# Nanobody mutations at a helix-and-loop site of Shewanella nitrate reductase

This site on Shewanella nitrate reductase mixes nonpolar side chains with charged and amide groups, spread over helices and loops. A binder must cover the nonpolar surface without burying polar groups that lack partners. Nothing here is measured: all structures and effects on binding are predictions.

Target sequence: MAIDQLQQGQAKRLSLLWLWLQQDETRLAALMVCQKVMQQQGITDWLISAGFIRNLIWDNLHSMTSQPLNDIDVIYWRDNNPSSAEDQAIEALLVKQIALPWSVKNQARMHLRNGDMPYISCADAMSFWPEKQTAIGVKLASIDDLTSAEFQLQVTSVFGLSCLFDLSLSPNPKRDKAIFNHRVSQKGWLIHYSKLLVTE

Starting nanobody (VHH): EVQLVESGGGLVQPGGSLRLSCAASDYILSRYTIGWYRQAPGKGREFVAAIFRIGFKLYADSVKGRFTISRDNSKNTVYLQMNSLRAEDTAVYYCAAIRFGGNILVYWGQGTQVTVSS

In silico complex, binder last:
């Protein structure tokens, strides 16, 4: 009984997220473009992450229209020659497809700036991000046939979806809480999203 | 109830051009993502190009730079301009009207034959 209700709750959250992405044609186009470019580059470990998903969920739960995207945070992991030049080359390919504010970062090179041990995947890198609600990413499995059952959302949620859908805002214990506090203040999330509650 | 009509197919020599049209009389195409797909004999249907409601255009790698999708809302028509045609472009071309935002619904046209032959 309780396990079935939890599984139904998670299935409903995934269905809502996919519905909201489909209703946001700019976000849907961004996912399709990214899938195409990443497949062409032979990159399998990639996600569009962070505010792309977090803000979409929070906007809908506050009955607000989607805000214009300031950044589209694309992360990938490939440890053969990680470089900012490679990231910029992928950004250029994405811009040629659609002029959006792309930000591309190979997570295999980000550990030095963060003071971490090398990451082994996008999910590993996200597990160190300052807010639990930011550590979420999505991708499309395929765009070969927009009408097939294989055209579906894949979600990577390091801390689960419930922390996004319960309208909490939580520090990641792997990071200094001062970073969390600074980001919450700078982003203005509690002012813009009045239903959010900071939790431990 | 949604009926899409493709036109503009035919026989053309390699390097030639054709313009395909996709029109409907019973609904407004600008409310849909419009896709072009093609199917060669003995192969599965493959994606060619799409135009989204917001004007974003997507192309298969095999046609990028040679094909252009466009929409004329005043004529309720979507076009596929096909330049520099090759033998491997030979296929039946289908227009699809795609509605997202729930169960994905697709309305297919009947298809128009494109044959690239010397």
């Amino acid at each position: 009984m309780a396990i079935d209700q939890l599984q139904q709750g998670q299935a409903k959250r995934l269905s809502l997220l996919w519905l909201w992405l489909q209703q946001d044609e700019t976000r849907l186009a961004a996912l399709m473009v990214c899938q195409k470019v990443m497949q062409q580059q032979g990159i399998t470990d990639w996600l569009i992450s962070a505010g792309f998903i977090r803000n979409l969920i929070w906007d809908n739960l506050h009955s607000m229209t989607s805000q214009p995207l300031n950044d589209i945070d694309v992360i990938y992991w490939r440890d053969n020659n990680p470089s900012s030049a490679e990231d910029q080359a992928i950004e250029a390919l994405l811009v040629k497809q659609i002029a959006l504010p792309w930000s591309v970062k190979n997570q295999a090179r980000m550990h030095l700036r963060n003071g971490d041990m090398p990451y082994i995947s996008c999910a590993d890198a996200m597990s160190f991000w300052p807010e639990k609600q930011t550590a979420i990413g999505v991708k499309l499995a395929s765009i070969d046939d927009l009408t097939s059952a294989e055209f579906q959302l894949q979600v990577t949620s390091v801390f689960g979806l419930s922390c996004l859908f319960d309208l909490s805002l939580s520090p990641n214990p792997k990071r200094d809480k001062a970073i969390f506090n600074h980001r919450v203040s700078q982003k203005g999330w509690l002012i813009h999203y009045s239903k959010l509650l900071v939790t431990e | 109830e949604v009926q899409l009509v493709e036109s503009g197919g035919g026989l053309v020599q390699p390097g030639g051009s054709l313009r395909l049209s996709c029109a409907a009389s019973d609904y407004i195409l600008s409310r849909y993502t419009i896709g072009w797909y093609r199917q060669a004999p003995g192969k599965g249907r493959e994606f060619v190009a799409a135009i989204f409601r917001i004007g974003f255009k997507l192309y298969a790698d095999s046609v990028k730079g040679r094909f252009t999708i466009s929409r004329d809302n005043s004529k309720n028509t979507v076009y596929l301009q096909m330049n520099s045609l090759r033998a491997e472009d030979t296929a039946v071309y289908y227009c699809a009207a795609i509605r997202f935002g729930g169960n994905i619904l697709v309305y297919w046209g009947q298809g128009t034959q494109v044959t690239v032959s010397s």

Both chains are numbered sequentially, without an antibody numbering scheme. Mutations always refer to the binder, and each trial modifies the running best.

The starting binder's CDR2 rests on the target helix bearing Glu25, Ala29, Met32 and Val33, while its CDR3 reaches target Gln22, Leu146, Thr147 and Phe151.

## Trial 1

R53Y + F56L + G101T is predicted to be strongly deleterious. Beforehand, binder Arg53 forms a salt bridge with target Glu25, Phe56 covers target Ala29, Val33 and Ile98, and the Gly101 backbone hydrogen-bonds to target Gln22. The mutant cannot be placed reliably, so the loss cannot be traced to any one change.

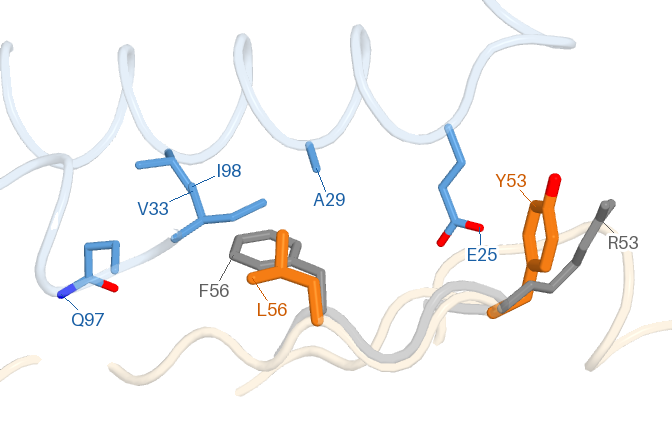
F56L and R53Y near target Glu25, Ala29, Val33 and Ile98, with old side chains gray, new ones orange and target residues blue. Each close-up shows one of several predicted models, with close polar atoms joined by dashes; the discussion ignores those that don't recur across predictions.

## Trial 2

T33I + F100R + I104L ranks better and becomes the running best. In CDR1, Ile33 trades threonine's hydrogen bond to target Glu25 for nonpolar contact with Leu146. In CDR3, Arg100 keeps phenylalanine's packing against target Gln22 and Phe151, loses Leu28, and adds hydrogen bonds to Gln22 and the Leu146 backbone. Leu104 lies against target Thr147 instead of Phe151, and binder Gly101 loses its bond to Gln22. Arginine's long stem and polar tip plausibly suit this mixed surface, although its contribution is not isolated.

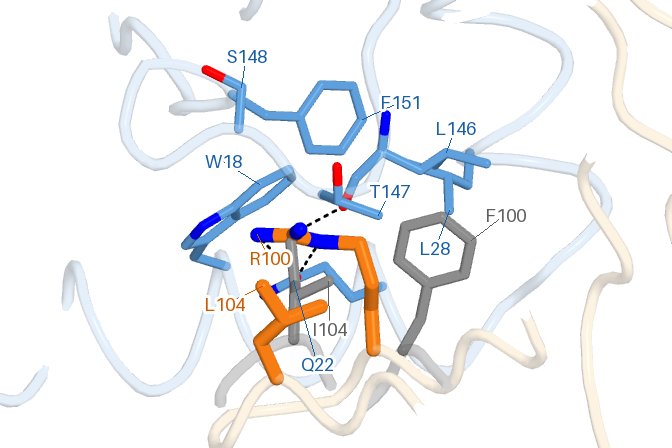
F100R and I104L with target Gln22, Leu28, Leu146, Thr147 and Phe151.

## Trial 3

Computed binding goes down with I33T + L104V. Binder Thr33 recovers its hydrogen bond to target Glu25 but leaves Leu146, and the shorter Val104 only grazes the target's Leu146 and Thr147. The restored bond apparently does not repay the lost packing.

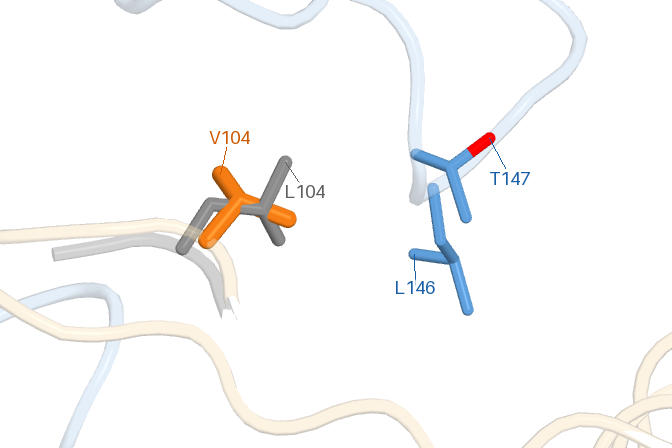
L104V beside target Leu146 and Thr147.

## Trial 4

R100K + G101T ranks much worse, and no dependable complex emerges. Lysine keeps the charge of binder Arg100 but lacks the broad guanidinium group that can bond to two partners. Threonine adds a branched side chain where Gly101 skims target Leu19, Gln22 and Gln23. Either change could be responsible.

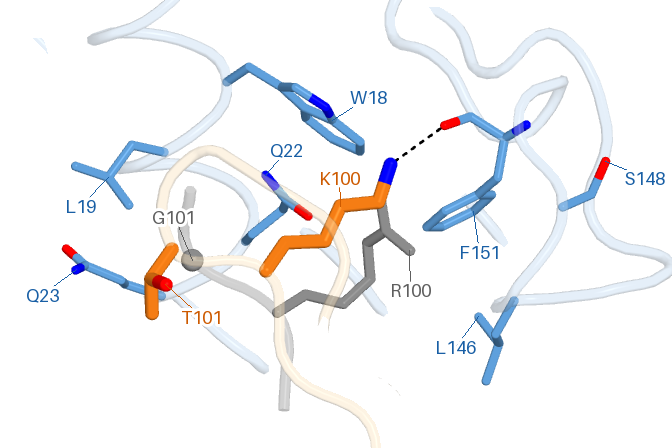
R100K and G101T near target Leu19, Gln22, Gln23 and Leu146.

## Trial 5

I33W + F56W + R100L is predicted to be severely damaging. It puts bulky indoles where binder Ile33 meets target Leu146 and Phe56 meets target Ala29, Val33 and Ile98, and removes the hydrogen-bonding group at position 100. Crowding is possible, but the binding mode is too uncertain to show it.

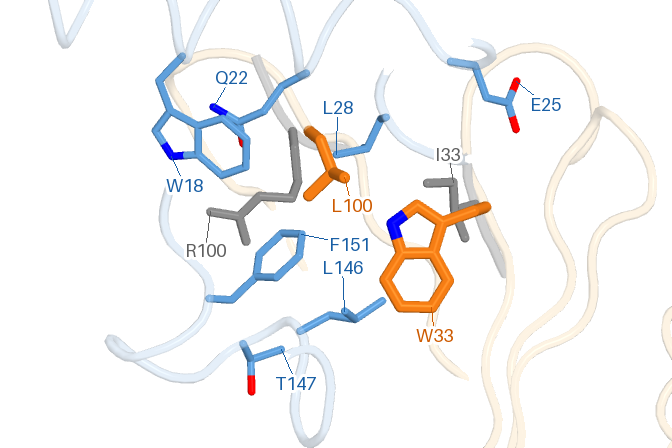
R100L and I33W with target Gln22, Glu25, Leu146 and Phe151.

## Trial 6

L58N + R100S is inferior by the score. In CDR2, Asn58 retains leucine's contact with target Met32 and adds hydrogen bonds to Lys36 and the Ile143 backbone. Ser100, however, only brushes target Gln22 and Leu28, giving up arginine's bonds and packing. The salt bridge from binder Asp61 to target Lys36 also disappears. These losses seem to outweigh the new polar contacts.

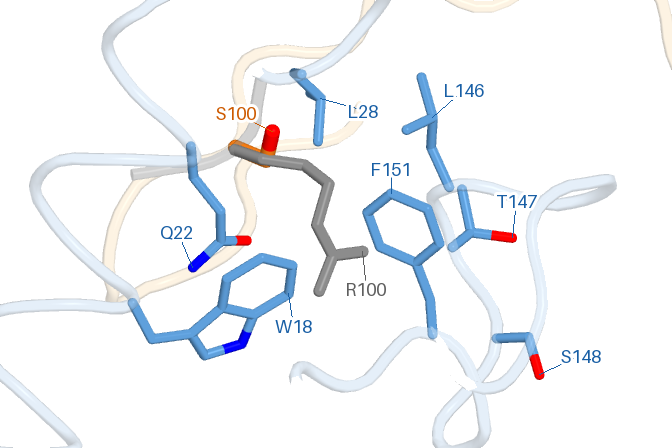
R100S near target Gln22, Leu28, Leu146 and Phe151.

## Trial 7

I33F + F52T ranks worse. Binder Phe33 adds target Leu28 to its Leu146 contact. In CDR2, Phe52 spans target Glu25, Ala29, Met32 and Leu146, whereas Thr52 hardly reaches Met32. Binder Ile54 also loses its backbone bond to Glu25. A ring at position 33 apparently cannot replace one that bridges the target's helix and loop.

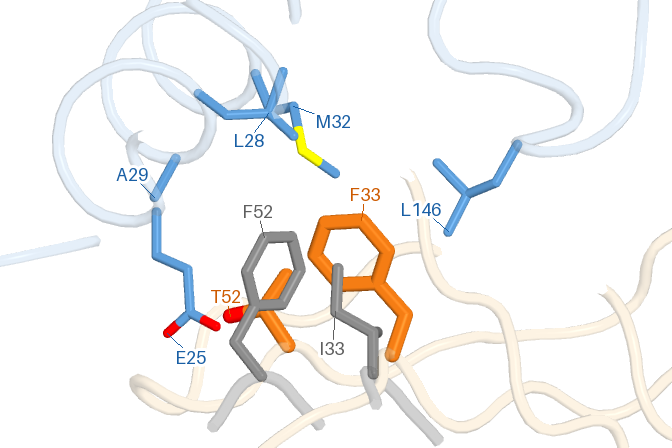
F52T and I33F with target Glu25, Leu28, Ala29, Met32 and Leu146.

## Trial 8

R53Y + Y59E is predicted to be deleterious. Binder Tyr53 preserves the backbone bond and packing with target Glu25 but cannot form arginine's salt bridge. Glu59 loses the backbone bond that Tyr59 makes to target Lys36, and forms no lasting contact despite its complementary charge. Both CDR2 losses may contribute.

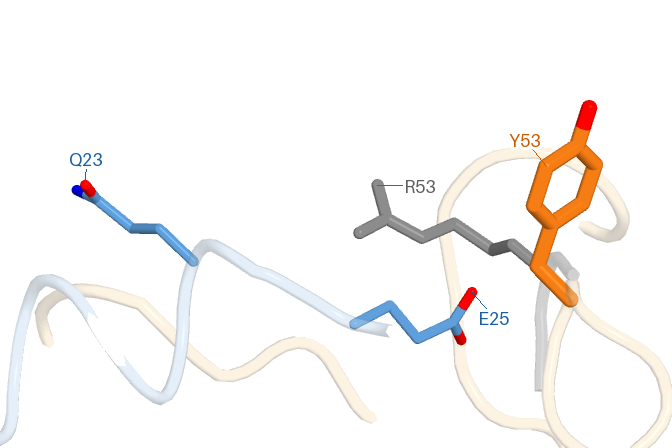
R53Y beside target Gln23 and Glu25.

## Trial 9

With R53K + I98F, computed binding falls sharply. Binder Lys53, though still positive, keeps only the backbone bond to target Glu25, losing the salt bridge and packing. In CDR3, Phe98 contacts target Leu146 and Thr147 just as isoleucine does. Arginine may fit Glu25 better than lysine, but an unseen cost of the larger ring is also possible.

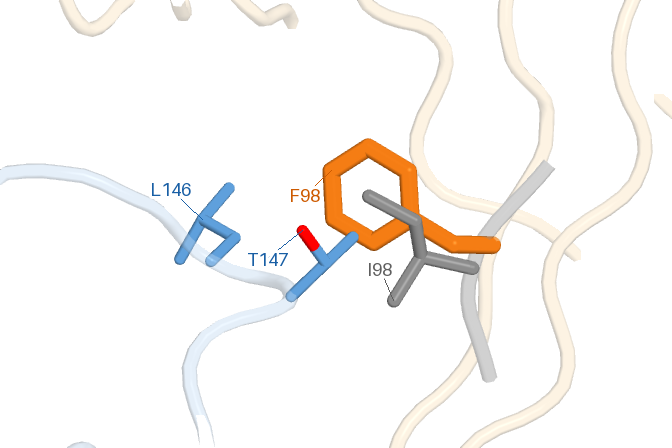
I98F against target Leu146 and Thr147.

## Trial 10

R31N + L58W is predicted to be highly advantageous and becomes the running best. Position 31 in CDR1 has no persistent target contact before or after. Binder Leu58 packs only against target Met32, whereas Trp58 covers Met32, Val33, Lys36 and Ile143. The broad indole suits these nonpolar side chains and the lysine's hydrocarbon stem. It is the likelier source of the gain, although neither mutation is tested alone.

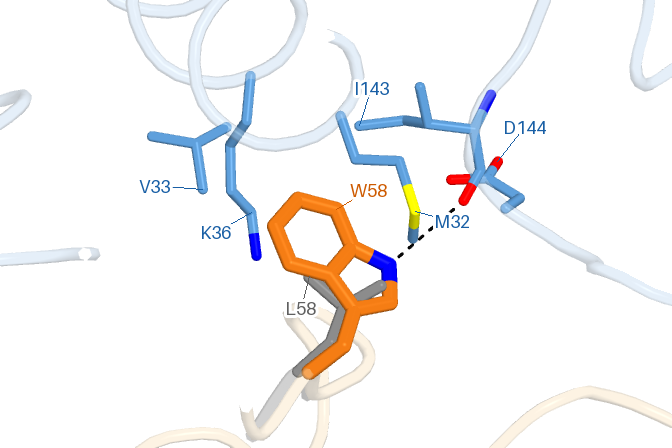
L58W among target Met32, Val33, Lys36, Ile143 and Asp144.

## Trial 11

I54E + G101V + G102A is far inferior by the score. Binder Ile54 packs against target Glu25 and Thr26 and bonds to Glu25 through its backbone; Glu54 scarcely touches either, perhaps through charge repulsion. Val101 loses the backbone bond that Gly101 now makes to target Gln23, possibly because the loop needs glycine's flexibility. Position 102 remains marginal to target Leu19.

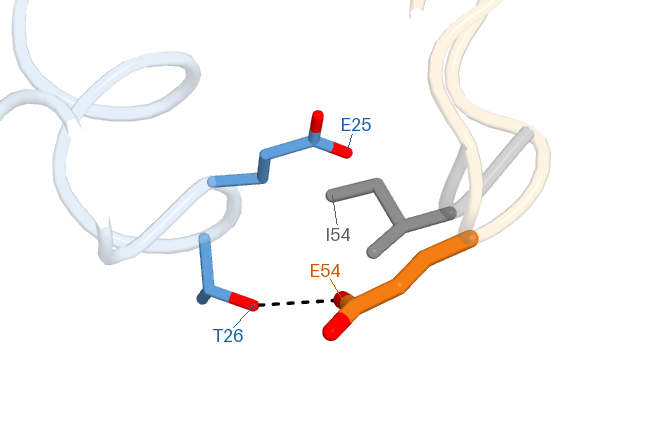
I54E beside target Glu25 and Thr26.

## Trial 12

Y59K + I98R + G101R ranks much worse. Binder Lys59 and Arg101 make no stable contacts, forfeiting backbone bonds to target Lys36 and Gln23, respectively. Arg98 hydrogen-bonds to target Gln22 and the Leu146 backbone but gives up isoleucine's packing on Leu146 and Thr147. These are partners that binder Arg100 already engages in the running best, so the exchange may add little.

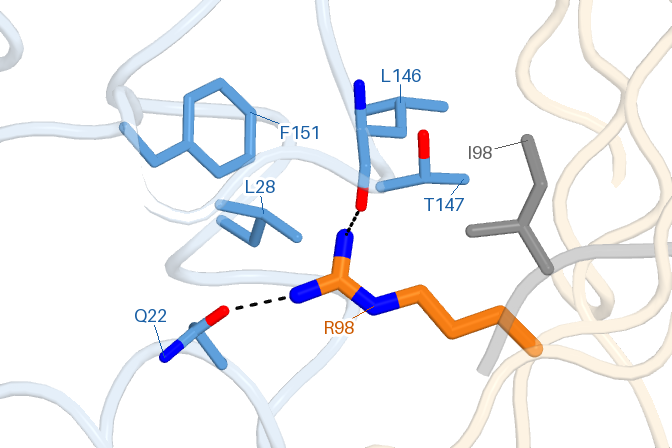
I98R with target Gln22, Leu28, Leu146, Thr147 and Phe151.

## Trial 13

A50F + R100L + V106Q is predicted to be neutral, and the running best is unchanged. In CDR2, Phe50 packs against target Met32 and Leu146, where alanine only grazes Leu146. Binder Leu100 lies against target Gln22 and Leu146 without arginine's hydrogen bonds, and Gln106 keeps valine's contact with Thr147. Added packing may offset the lost bonds. Arg100 is thus replaceable in this context, and R100L alone need not explain trial 5.

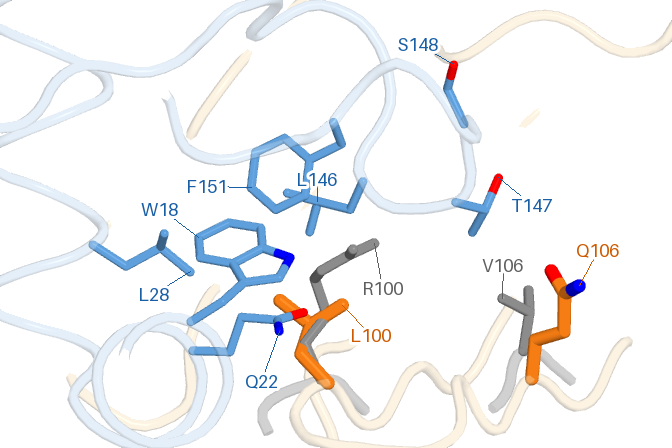
R100L and V106Q near target Gln22, Leu146, Thr147 and Phe151.

## Trial 14

Computed binding goes down with I33L + Y59L + R100E. Binder position 33, by now only a faint contact, loses touch with target Leu146. Leu59 lacks the backbone bond to target Lys36, and Glu100 loses all of arginine's steady contacts. Glutamate cannot donate a hydrogen bond to the Leu146 carbonyl, which may contribute. A new bond from binder Arg99 to target Gln22 does not rescue the design.

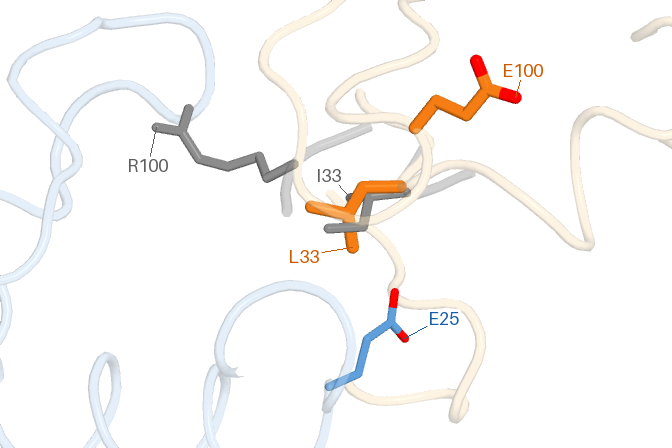
R100E and I33L with target Glu25, the old binder superimposed on the new pose.

## Trial 15

F56V + R100S is predicted to be strongly damaging, leaving no reliable placement. Valine shrinks the binder side chain covering target Ala29, Val33 and Ile98, while serine removes arginine's reach toward Gln22, Leu146 and Phe151. R100S is compatible with a defined complex in trial 6, which casts suspicion on F56V, although the backgrounds differ.

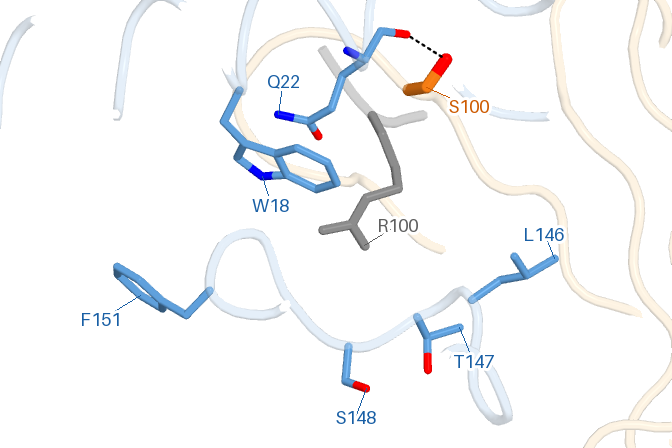
R100S near target Gln22, Leu146, Thr147 and Phe151.

## The best design

The trial 10 design is best overall, carrying R31N + T33I + L58W + F100R + I104L. It ranks far above the start, and its interface is predicted with confidence.

Final sequence: EVQLVESGGGLVQPGGSLRLSCAASDYILSNYIIGWYRQAPGKGREFVAAIFRIGFKWYADSVKGRFTISRDNSKNTVYLQMNSLRAEDTAVYYCAAIRRGGNLLVYWGQGTQVTVSS

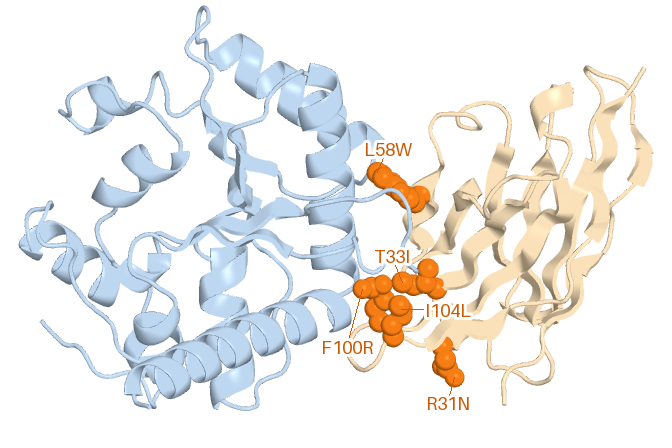
The whole final complex, target pale blue and binder pale orange, with side chains that differ from the start as orange spheres.

## What the predictions favor

Because mutations come in groups, preferences at single positions are inferences.

Along the target's nonpolar helical face, the predictions favor aromatic binder residues: Phe52 between the helix and Leu146, Phe56 over Ala29, Val33 and Ile98, and Trp58 across Met32, Val33, Lys36 and Ile143. Size alone is insufficient, since both larger and smaller replacements of Phe56 accompany large losses.

Target Glu25 appears best served by binder Arg53 beside a nonpolar Ile54, and target Lys36 by binder Asp61 and the Tyr59 backbone. Around target Leu146 and Thr147, the predictions favor aliphatic side chains at binder positions 33, 98 and 104. Binder Arg100 supplies both packing and hydrogen bonds near target Gln22, although leucine is tolerated there in a design that also carries Phe50 and Gln106.

The predictions argue against shrinking binder Phe52, placing an acid beside target Glu25, putting serine or glutamate at binder position 100, and assuming that lysine can stand in for arginine. Every design replacing binder Tyr59 or Gly101 also ranks worse, suggesting that residues making backbone contacts deserve as much care as those that pack.